Scientist: We start from a nanobody against a bacterial corrinoid adenosyltransferase, with both chains numbered sequentially.

Target: MSKSSVYTKTGDQDETSLVSGTRKKKSDVRIDLYGEVDELNSHLGVLRTLIPNEKTLIHNPESTLVHLQHKLFDLGSMLACESDKWESYKLPVITIHSVQLLEDEIDKMDEILPKLKNFILPGGSRAGAYSHVLRTVSRRCERKLVEFHELGHKIPENSLELLNRMSDYFFILSRYLNFAESESETIWEKGH

Starting design: QVQLQESGGGLVQPGGSLRLSCAASGRIYSFYTMGWFRQAPGKGREFVASIRRSGSNTDYTDSVKGRFTISRDNAKNTMYLQMNNLKPEDTATYYCARALEYYPLNSEEFVSHWGQGTQVTVSS

How does it sit?

Colleague: Its CDR3 lays Y102 against the target's helices, while Y103 and F110 rest on the target loop around F119. CDR2 faces a largely acidic patch including target E103, D107 and D110, and F31 in CDR1 lies near target N164. All structures and effects here are model predictions, untested by experiment.

Scientist: What does S56D do?

Colleague: Computed binding goes down. Binder S56 in CDR2 hydrogen-bonds to target D107, and the variant has no reliable pose. Aspartate would bring two negative charges together, which probably explains the drop.

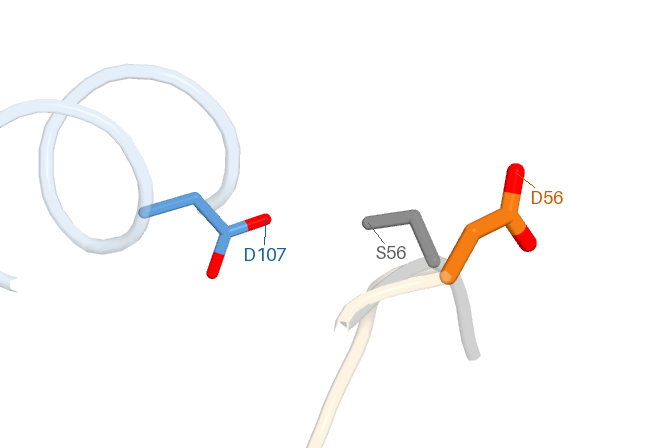
S56D near target D107, overlaid on the earlier pose, with the old side chain gray, the new one orange and target residues blue. These views use one predicted model apiece and draw its polar contacts as dashes; the text goes by what most predictions agree on, which may be fewer bonds.

Scientist: And R52W+E101D?

Colleague: That design ranks lower. Binder R52 forms a salt bridge with target D110, as does E101, in CDR3, with target R139. Tryptophan removes one charge and aspartate shortens the other's reach. The placement becomes uncertain, and either swap could be responsible.

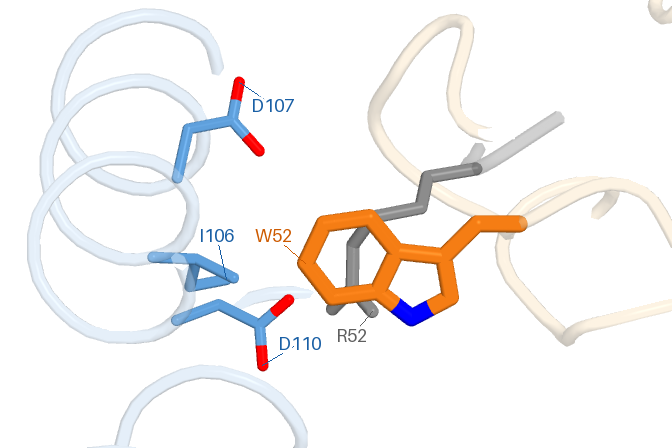
R52W beside target I106, D107 and D110.

Scientist: What about Y102W+F110Y?

Colleague: It is less likely to bind, by the model. Binder Y102 nestles against target R135, R139, S167, D168 and F171, while F110 covers target K117, N118 and F119. Larger rings might crowd these sites, but no dependable pose shows it.

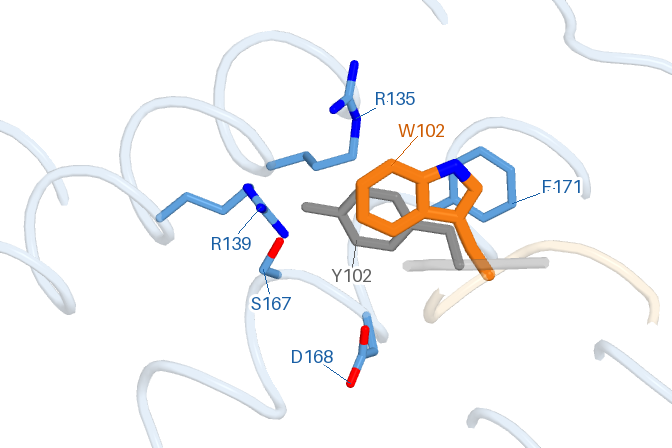
Y102W among target R135, R139, S167, D168 and F171.

Scientist: How does E101L fare?

Colleague: It is expected to reduce affinity. Leucine cannot keep the salt bridge to target R139, and the model no longer settles on a pose. This swap comes alone, suggesting that the glutamate's charge matters.

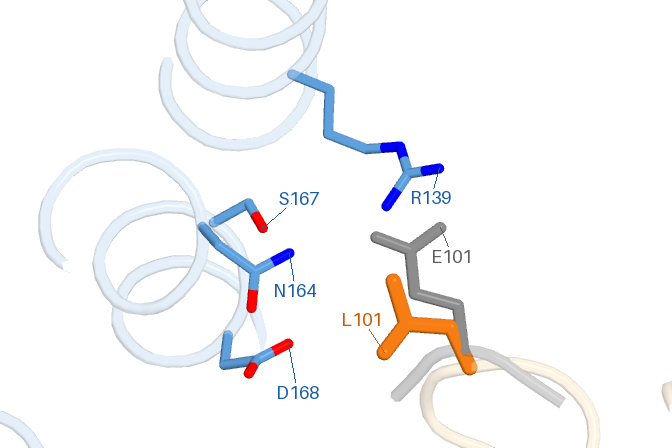
E101L near target R139, N164, S167 and D168.

Scientist: What happens with N57W+F110W?

Colleague: Computed binding falls. Binder N57 in CDR2 only grazes target D107 and D110, and tryptophan offers those acids no opposite charge. It also adds bulk where F110 meets the target loop. With the docking unresolved, I cannot separate the effects.

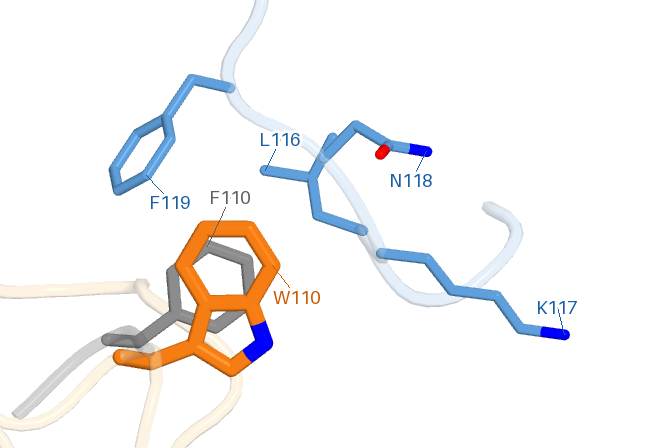
F110W overlaid on the earlier pose, beside target L116, K117, N118 and F119.

Scientist: And S56D+F110Y?

Colleague: This ranks lower, without a trustworthy pose. Aspartate again replaces the serine bonded to target D107, a swap already unfavorable alone. We therefore learn little about adding a hydroxyl to binder F110.

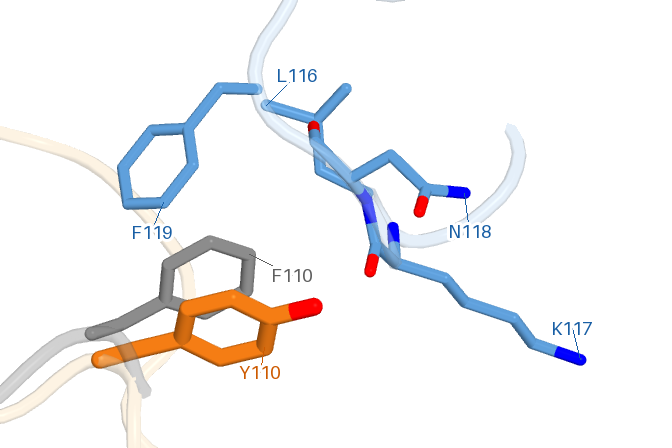
F110Y overlaid on the earlier pose, with target L116, K117, N118 and F119.

Scientist: What of R27Q+F110V?

Colleague: The pair is expected to reduce affinity. Glutamine lacks the charge that pairs binder R27, in CDR1, with target E150, and valine offers the target loop less surface than F110. Either loss might explain the uncertain placement. The starting design remains the reference.

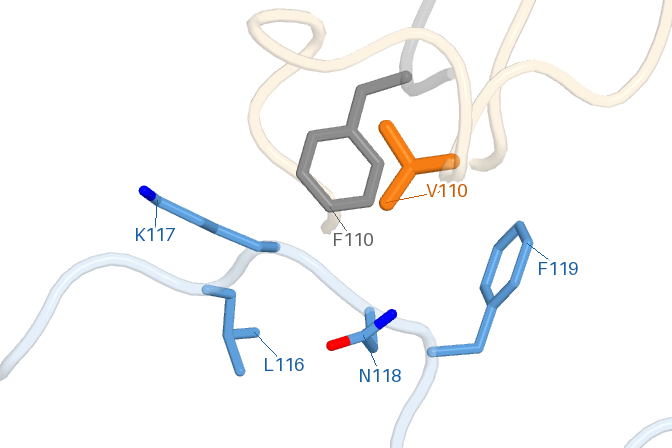
F110V beside target L116, K117, N118 and F119.

Scientist: What does R53Y do?

Colleague: Computed binding goes up, and this becomes the reference. Binder R53 in CDR2 forms a salt bridge with target D168 but sits close to the similarly charged target R165. Tyrosine instead lies against target E103 and R165. Ring packing and relief from repulsion plausibly outweigh losing both that bridge and the hydrogen bond from binder S56 to target D107.

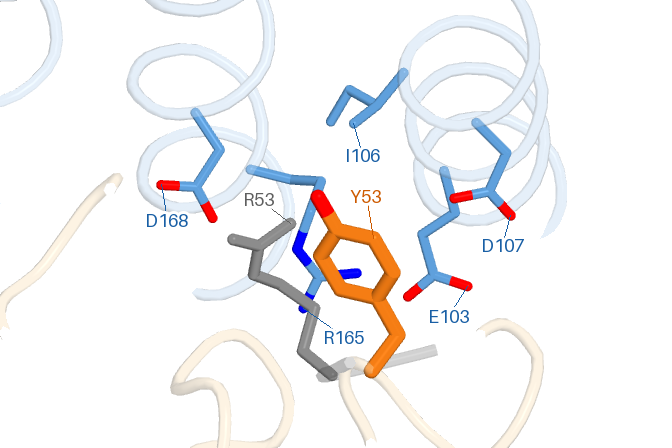
R53Y among target E103, I106, D107, R165 and D168.

Scientist: From there, how about Y53R+E101G?

Colleague: It ranks lower than the reference. The pose shifts, and the restored arginine pairs with target E103 and D107, while glycine gives up the bridge to target R139. Binder Y32 gains packing on target I106 and D168, and Y102 on I106. However, binder F31 leaves target N164, and binder R52 and N57 lose the bonds to target D107 that they make in the reference. New salt bridges alone do not ensure a gain.

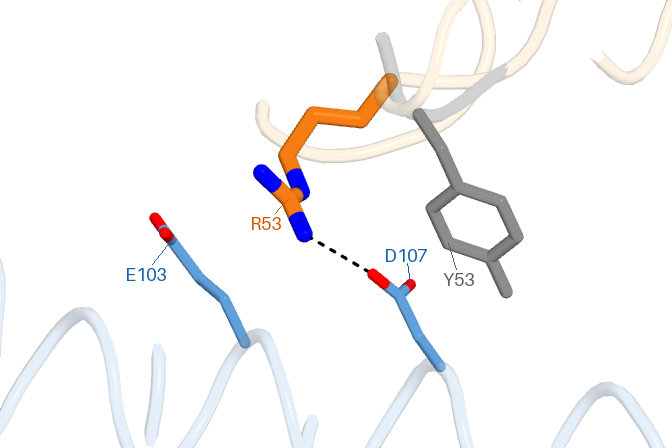
Y53R near target E103 and D107, with the old binder overlaid on the new pose.

Scientist: And Y102N+Y103F?

Colleague: Computed binding drops sharply, leaving no credible pose. Asparagine removes the ring that binder Y102 sets against the helices. Binder Y103 touches target L116, F119 and F171 and hydrogen-bonds to the backbone of target I120; phenylalanine keeps its ring but lacks its hydroxyl. Both changes could contribute.

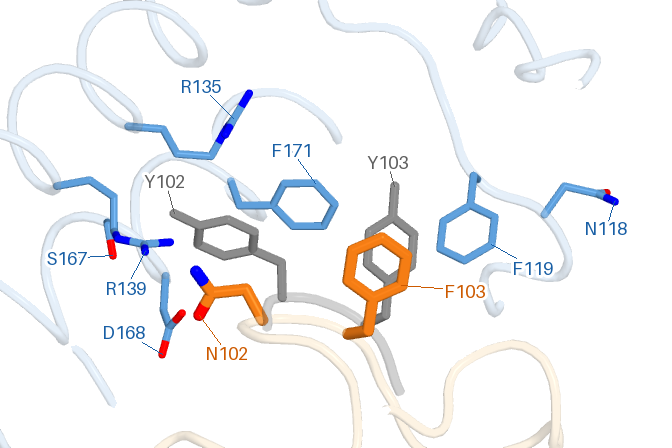
Y102N+Y103F overlaid on the earlier pose, with target N118, F119, R135, R139, S167, D168 and F171.

Scientist: How does F31H+F110L compare?

Colleague: By the model, it is far less likely to bind. Binder F31 rests on target N164 and R165, and F110 now spans target L116 through F119. Histidine is more polar and leucine lacks a flat ring, so either might pack less well, though their positions cannot be predicted reliably.

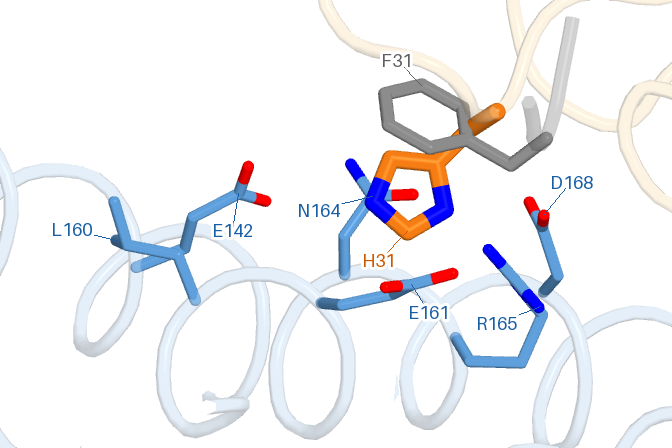
F31H overlaid on the earlier pose, near target E142, L160, E161, N164, R165 and D168.

Scientist: What about Y53L+P104S?

Colleague: That ranks much lower, with no clear docking. Leucine replaces the ring against target E103 and R165. Serine replaces a proline that touches target L116 and may stiffen CDR3. Leucine is uncharged too, so avoiding repulsion at binder position 53 is not enough for this pair.

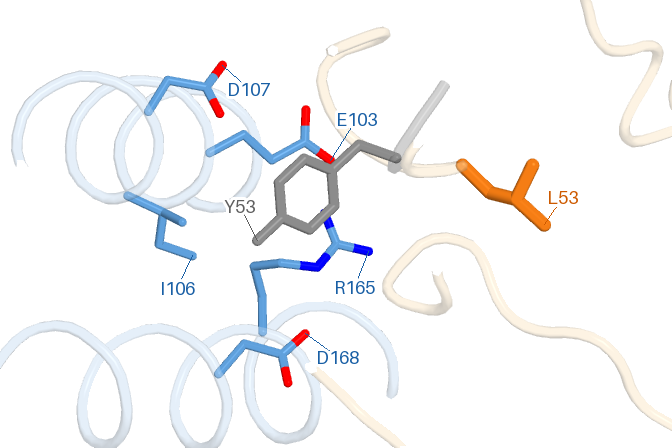
Y53L overlaid on the earlier pose, among target E103, I106, D107, R165 and D168.

Scientist: And Y102F by itself?

Colleague: It is expected to reduce affinity greatly, and the pose becomes doubtful. Only the hydroxyl is removed. I infer that it suits the polar surroundings of target R135, R139, S167 and D168, although the contacts identify no specific hydrogen bond.

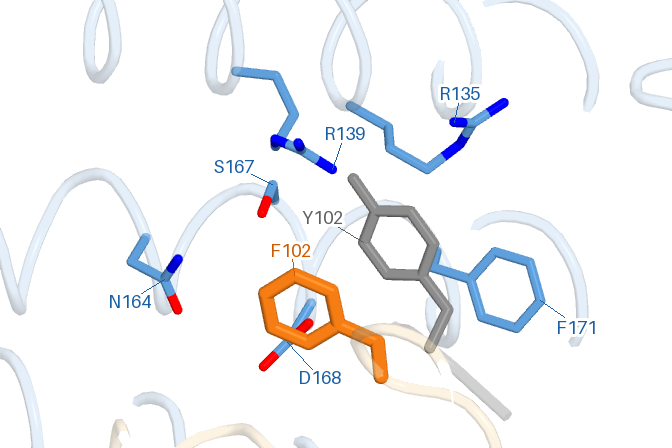
Y102F overlaid on the earlier pose, with target R135, R139, N164, S167, D168 and F171.

Scientist: What does L100Q+E109L give?

Colleague: It ranks higher and becomes the reference, retaining Y53. Both swaps lie in CDR3. Glutamine keeps the old leucine's contact with target F119, while L109 packs against that ring, which glutamate scarcely reached. Added hydrophobic contact may help, though neither swap is isolated. The gain comes despite binder F31 leaving target R165 and binder R52 losing its bridges to target D107 and D110.

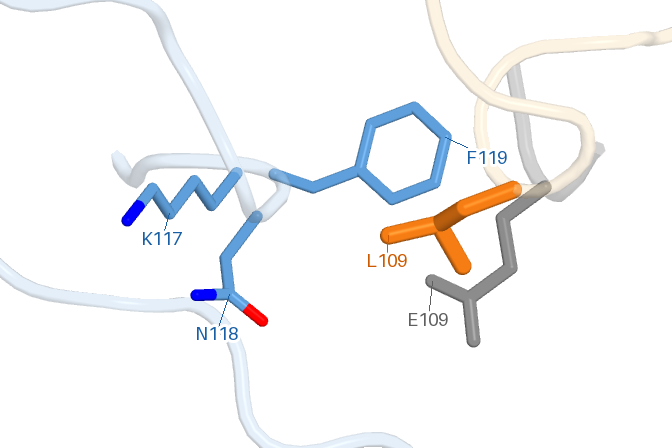
E109L beside target K117, N118 and F119.

Scientist: And N57R+S112A?

Colleague: This is expected to enhance affinity, so both swaps are kept. Binder N57 hydrogen-bonds to target D107 in the reference, whereas arginine forms salt bridges with target E103, D104 and D107. Binder position 112 makes no lasting target contact either way. Charge matching is the likelier explanation, but alanine could contribute indirectly.

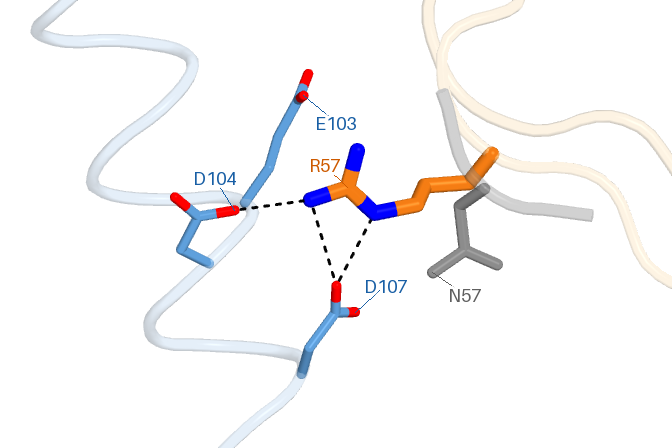
N57R facing target E103, D104 and D107.

Scientist: Which design comes out best overall?

Colleague: The one carrying R53Y+N57R+L100Q+E109L+S112A. It ranks far higher than the start, and its predicted interface is confident.

Final design: QVQLQESGGGLVQPGGSLRLSCAASGRIYSFYTMGWFRQAPGKGREFVASIRYSGSRTDYTDSVKGRFTISRDNAKNTMYLQMNNLKPEDTATYYCARAQEYYPLNSELFVAHWGQGTQVTVSS

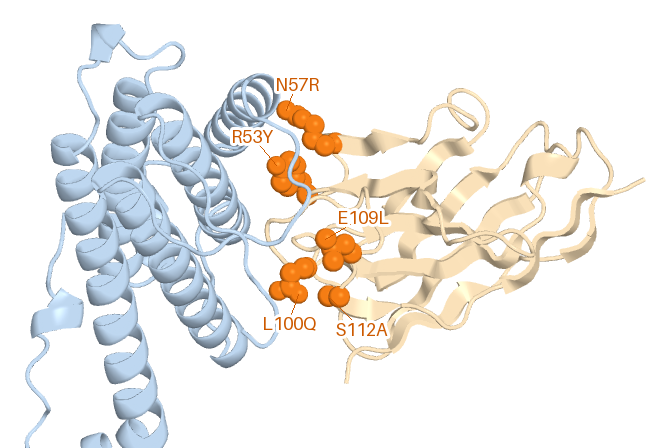
The final complex, with the target pale blue, the binder pale orange and side chains that differ from the start as orange spheres.

Scientist: So what does this target want from a binder?

Colleague: The predictions favor tyrosine at binder position 102, hydroxyl included, and glutamate at 101 opposite target R139. In CDR2, they favor tyrosine at 53 against target R165, and positive charge toward the acidic patch, supplied by R57 and by R52, which again pairs with target D107. Around target F119, they favor largely hydrophobic packing from binder Y103, L109 and F110, with Q100 alongside, while binder F31 covers the helix near target N164. The evidence for those packing positions comes from combined swaps, so it is less certain. Avoid aspartate at binder 56, removing the charge at 101, or replacing Y102 even with phenylalanine.